Mutating a minibinder against a DUF1349 domain-containing protein

The target, a DUF1349 domain-containing protein from Lewinellaceae: MKIRSSSARGNFKIMNGNWEVVELQFEKWYSHKAVARYRGQQIEICPKGFWSNRFEIIKNGKQIGFIKFEWKGGMVLQLEDADGQMHRYVMKPKGVLKFRFELTNEAGELLLALRADGKWYNPGMSYAIERTEQELPFDEAEFLLYCGFTARVQMQQMAA

The starting binder, 86 residues long: DEEEEIRALVREVKRRMRRAIKRSRDGEERAALREAARLLERRGGDFDDETYFALRELRYMMRNSASLSSEEIKEVLRELIELMRR

A model of the two together, with the target as the first chain:
Amino acid sequence: MKIRSSSARGNFKIMNGNWEVVELQFEKWYSHKAVARYRGQQIEICPKGFWSNRFEIIKNGKQIGFIKFEWKGGMVLQLEDADGQMHRYVMKPKGVLKFRFELTNEAGELLLALRADGKWYNPGMSYAIERTEQELPFDEAEFLLYCGFTARVQMQQMAA
Amino acid sequence: DEEEEIRALVREVKRRMRRAIKRSRDGEERAALREAARLLERRGGDFDDETYFALRELRYMMRNSASLSSEEIKEVLRELIELMRR
């Protein structure tokens, strides 16, 4: 799968080959409030306040996790799986010439990377997905939706 | 003294922002936003993660302010007034 930018506002699609699986749509280019519909479910990512560095992940009206900016240049993604178990991940920017975002678990193991698929100074970035052999307890397209949002916020902070 | 002068400046900047929100005049809302951003950048200090995040978000908006409509700038001004109340 890959993440393909779909507008200057920062909207992006999760692609499986040439097929769109789901799109995340942002309210405004300067806003981090976003929505998607996926498999009959409504997914919302909402900042806790206009200036907040913390974003609630809401699925069908129920908070299932959050995304948080930490000033040391990392982003935290925390999600509840179907069994109610919480999982915590960290996304960090890596590289200069071959820029990518790397996602690790709490043990520091690499799970996936979002490699920029274009000019990295472009505000609307597309990403190729580089997976490891690690299995995730989440639907892949849904999980990539949260990763794409996390990368989007981090890219905007880096571009500031 | 110096603290009182800073408080007076903050009050004046807030007053200008509120006025710009109520009026539709060319560039007044953009000028108010620029003044507020400059004031916040110059105050400095120890930043927690949320404050650091907010200031960089504001900087990004200022760098791309030509892409903001008058109504969008007024929205940002309203939110900035709330941030400055703390």

The target's site was rich in aromatic residues, including W29, Y30, H32, F50, W51 and W71 in loops and F55 and F69 in strands, with a helix contributing V153, Q156 and Q157. The binder met it mainly through helices 3 and 4. Each variant was compared with the parent, the best design up to that point. All structures and binding effects were predicted, not measured, and may be mistaken.

The first variant combined D49N, E50M, Y52F and E72W, and ranked far worse. It could not be placed reliably on the target. In the parent, D49 had hydrogen-bonded to the backbone of target W71 and E72 had formed a salt bridge with target K28. Losing these acids may have mattered, but no mutation could be singled out.

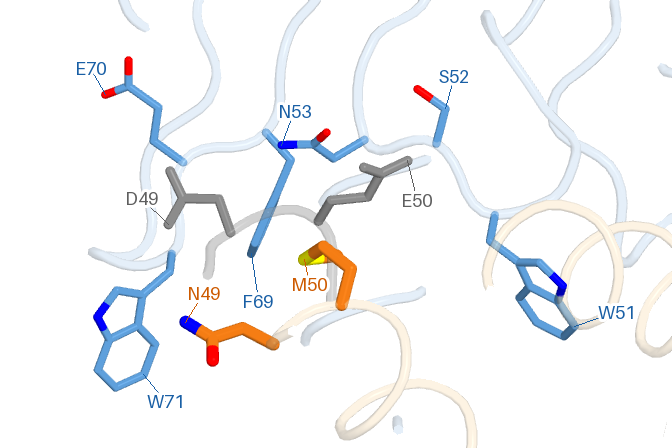
D49N and E50M overlaid on the parent's pose near target S52, E70 and W71, with old side chains gray, new ones orange and target residues blue. Dashes in these pictures mark polar contacts in a single prediction; the description keeps to bonds found in a majority of the models.

Y52L left predicted binding about unchanged and was not kept. The helix 3 tyrosine had touched target F69 and W71, while leucine reached only W71. A smaller nonpolar side chain appeared to suffice.

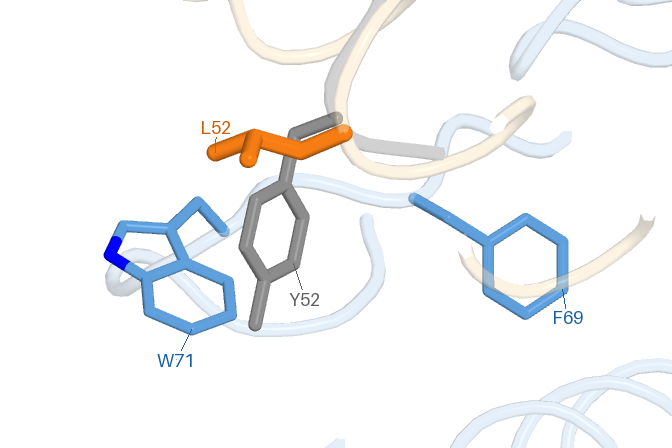
Y52L beside target F69 and W71.

R56E was predicted to weaken binding. In helix 3, arginine had hydrogen-bonded to the backbone of target Q157 and leaned against target A160. Glutamate still touched Q157 but lost both of those interactions, as might be expected of a shorter side chain unable to donate to a backbone carbonyl.

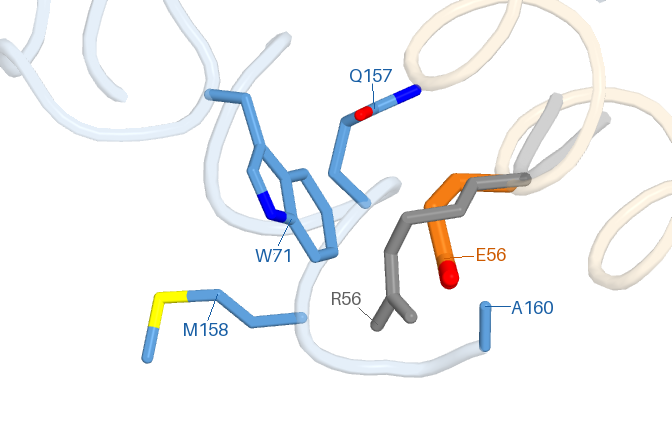
R56E near target Q157 and A160.

E57K came out ahead in the prediction and became the parent. The helix 3 glutamate had hydrogen-bonded to target H32, Q156 and Q157. Lysine instead lay along target H32, F50 and W51 and bonded to the F50 backbone. Its hydrocarbon stem and terminal amine plausibly suited aromatic rings bordered by a free carbonyl. Binder E2 also gained a salt bridge with target K72.

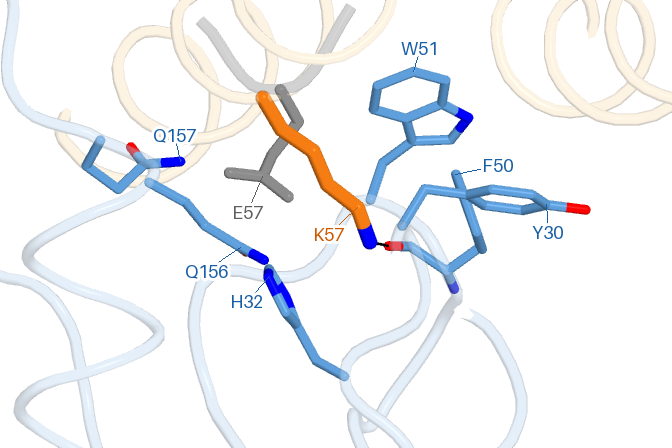
E57K among target H32, F50, W51, Q156 and Q157.

For E2G, E5D, L80E and L83V together, the predicted effect was strongly negative. In helix 1, glycine lost E2's contacts with target W71 and K72. In helix 4, positions 80 and 83 still met target W51, but with a charged and a smaller side chain, and binder M61 lost touch with that ring. Poorer nonpolar cover of W51 was one possible cause.

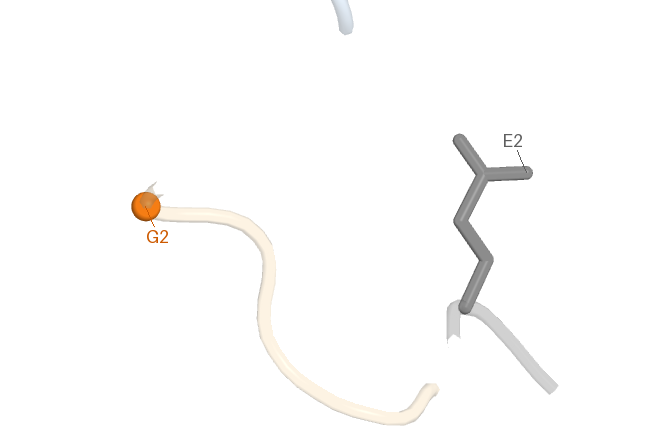
E2G, with the old binder overlaid on the new pose and no target residue near enough to draw.

S69P was predicted to strengthen binding and was carried forward. Serine, in the loop between helices 3 and 4, had made no lasting target contact, whereas proline rested against target Y30. Binder Y60 gained hydrogen bonds to target Q156 and the W29 backbone, and K57 to the target S31 backbone, although R56 lost its bond to target Q157. Proline pairs well with aromatic rings and may also have stiffened the loop.

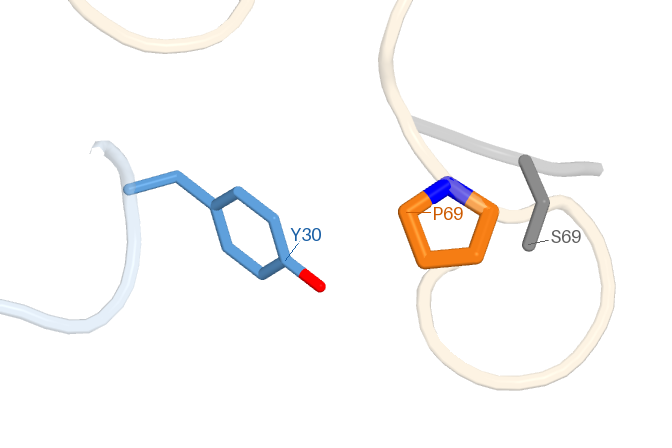
S69P beside target Y30, with the old binder overlaid on the new pose.

The combination of L9K, A54T, K57R and R63Y ranked much worse. Position 9 lost its contact with target W71, and tyrosine 63 lacked arginine's bond to the backbone of target A159. Threonine 54 and arginine 57 both found backbone hydrogen bonds, but the arginine no longer lay against target F50 and W51. The new bonds apparently did not make up for the losses.

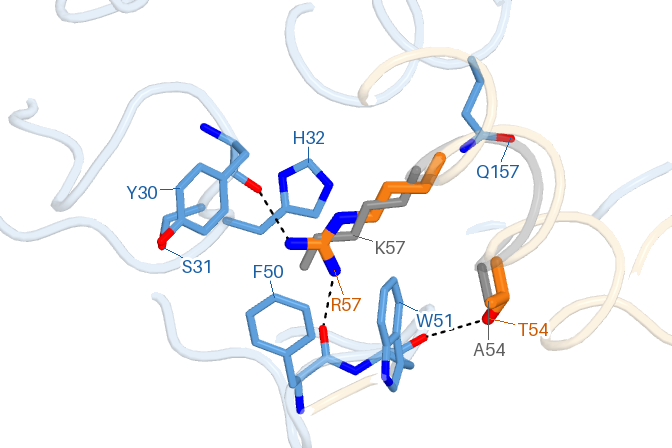
K57R and A54T near target Y30, H32, F50 and W51.

E5D, R16Q, L68E and E79R came out far behind, with no dependable binding geometry. Loop residue L68 had nestled against target W29 and Y30, an unpromising place for a carboxylate. The other positions had made little or no contact, though that did not clear them.

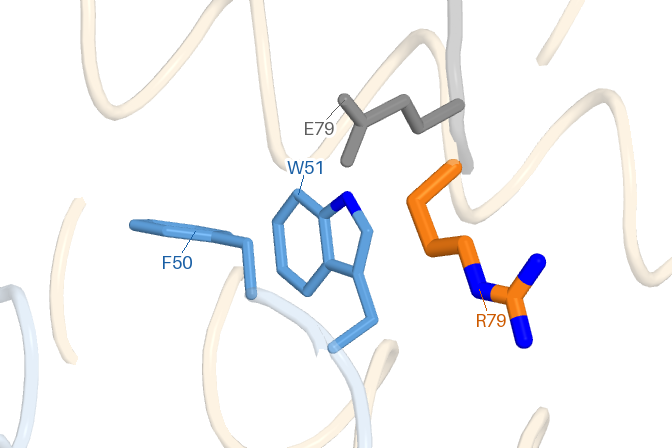
E79R overlaid on the parent's pose near target F50 and W51.

E79R alone was predicted to weaken binding sharply, so it could have accounted for much of the previous drop. The helix 4 glutamate had only grazed target F50 and W51. Arginine settled against W51, while binder M61 lost that ring and Y60 lost its bond to target Q156. The added contact may have disturbed better ones.

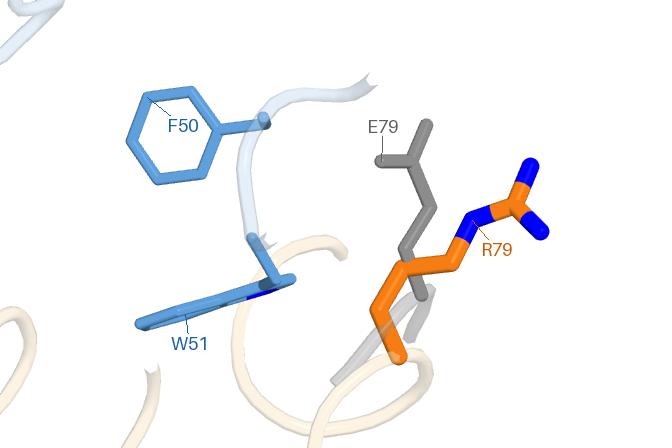
E79R beside target F50 and W51.

I6V ranked far below the parent. Isoleucine in helix 1 had reached target W71, and valine, one carbon shorter, did not. Binder E2 also lost contact with target K72, suggesting that this edge of the interface depended on side-chain reach.

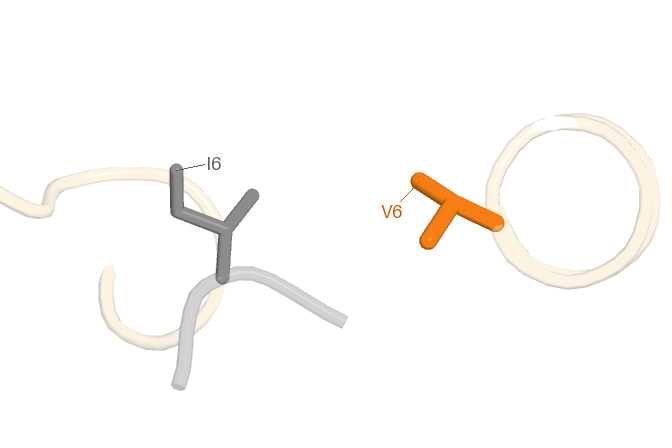
I6V, with the old binder overlaid on the new pose and no target residue near enough to draw.

S67G made no real difference to the prediction, and the parent stayed. The loop serine had only brushed target W29, so glycine gave up little.

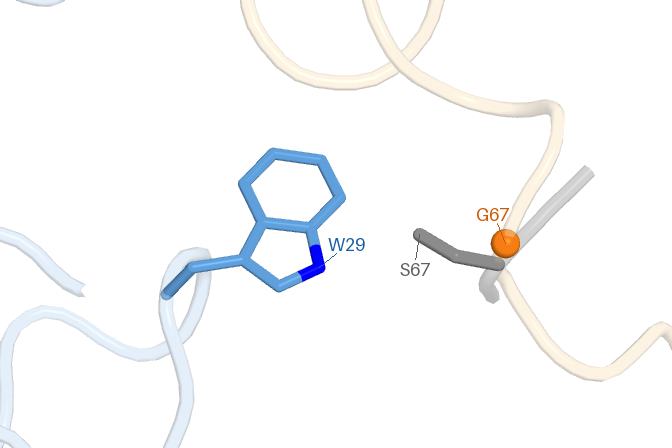
S67G near target W29.

A54M had a large negative predicted effect. Both side chains touched target W51 from helix 3, but with methionine, I6 lost target W71 and K57 lost its bond to target S31, even as other bonds formed near target Q157. The extra bulk may have shifted the binder, which would also fit the poor showing of the variant containing A54T.

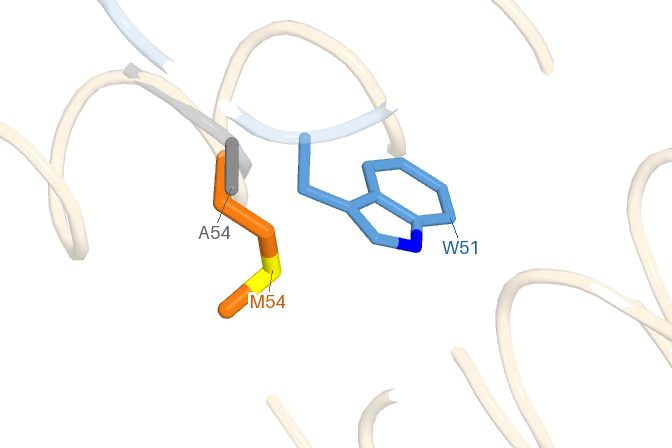
A54M beside target W51.

With E2W, I6L, D49F and E50T, the design fell far behind in the prediction and had no trustworthy pose. The original residues had lined the target around S52, N53, W71 and K72. Adding large rings there may have crowded the surface, but the individual effects could not be separated.

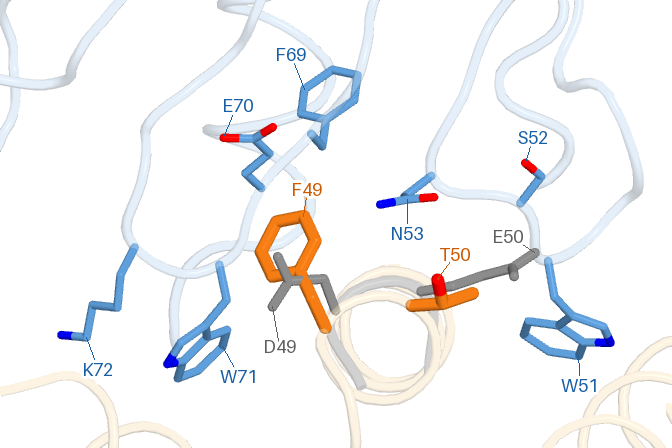
D49F and E50T overlaid on the parent's pose near target S52, N53, E70 and W71.

R56M ranked far worse, and its position on the target became uncertain. In this parent, arginine had touched target W71 and Q157 without a hydrogen bond. Since glutamate had also fared badly, the position seemed to need arginine's length or positive charge, which can interact well with a tryptophan ring.

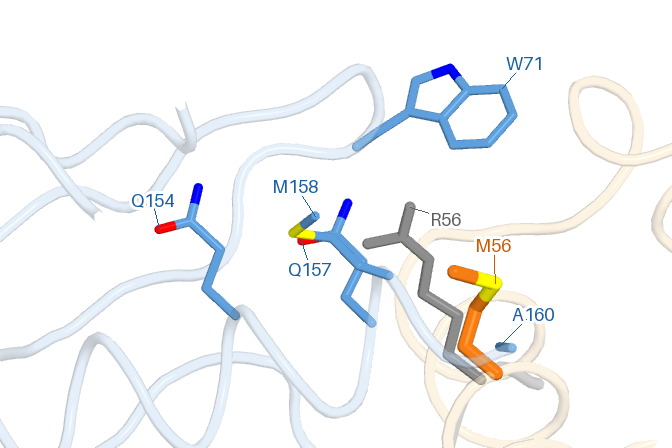
R56M near target W71, Q157 and A160.

F53L was predicted to weaken binding greatly, leaving no convincing complex. From helix 3, phenylalanine had occupied a pocket formed by target S52, N53, F55, F69, V153 and Q157. Leucine, though nonpolar, probably could not fill it or match the fit between aromatic rings.

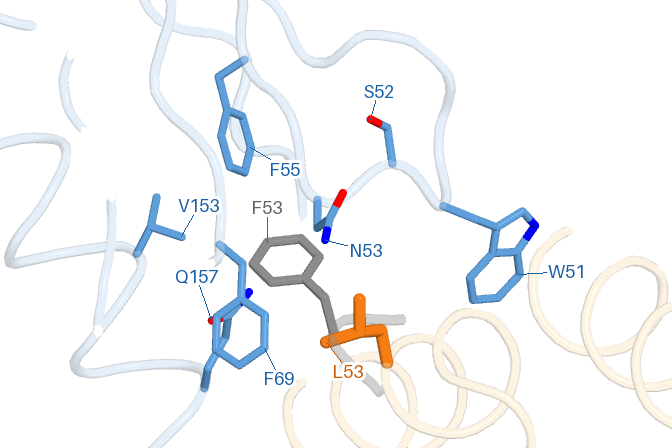
F53L among target N53, F55, F69, V153 and Q157.

Y52L, M61I, S67G and V76H together ranked better and replaced the parent. Leucine 52 retained target W71, and glycine 67 made no lasting contact. Isoleucine 61 in helix 3 kept target Y30 and F50 but released W51, while histidine 76 in helix 4 preserved valine's contacts with target F50 and W51. Binder I73 gained target F50, and F53 gained target H32 and a bond from its backbone to target Q157, although Y60 lost its hydrogen bonds. Y52L and S67G had each been neutral alone, hinting at improved packing around positions 61 and 76, but neither of those mutations was isolated.

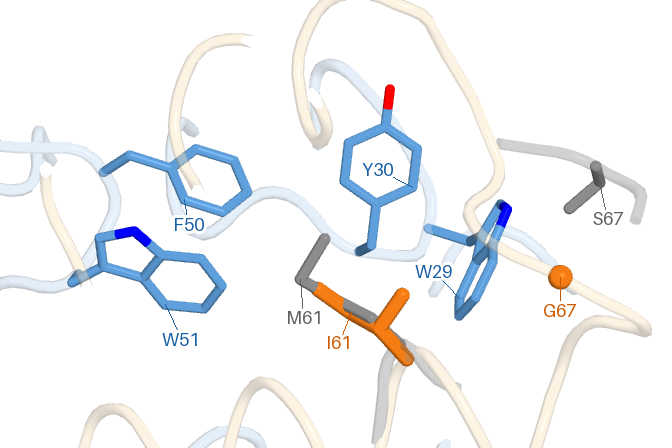
M61I and S67G near target W29, Y30, F50 and W51.

That variant was the best overall. Carrying Y52L, E57K, M61I, S67G, S69P and V76H, it ranked far better than the start and had a confidently predicted interface.

Its sequence: DEEEEIRALVREVKRRMRRAIKRSRDGEERAALREAARLLERRGGDFDDETLFALRKLRYIMRNSAGLPSEEIKEHLRELIELMRR

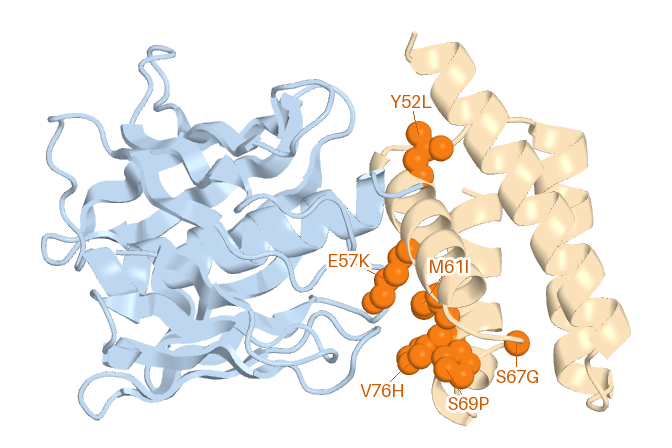
The final complex, with the target pale blue, the binder pale orange and side chains that differ from the start as orange spheres.

The predictions favored a binder that covered this target's aromatic residues with closely fitting side chains. On helix 3, they favored phenylalanine at 53 for the pocket by target F55 and F69, arginine at 56 between target W71 and Q157, lysine at 57 along target F50 and W51, and a small alanine at 54. Isoleucine at 6 reached target W71, and proline at 69 covered target Y30. I61, H76, L80 and L83 completed the cover of target Y30, F50 and W51, though their individual worth was untested. Position 52 tolerated leucine and position 67 glycine. The predictions argued against shrinking 6 or 53, enlarging 54, replacing R56 with glutamate or methionine, and putting arginine at 79. Less certainly, they discouraged acids at 68 and 80, beside the target's rings.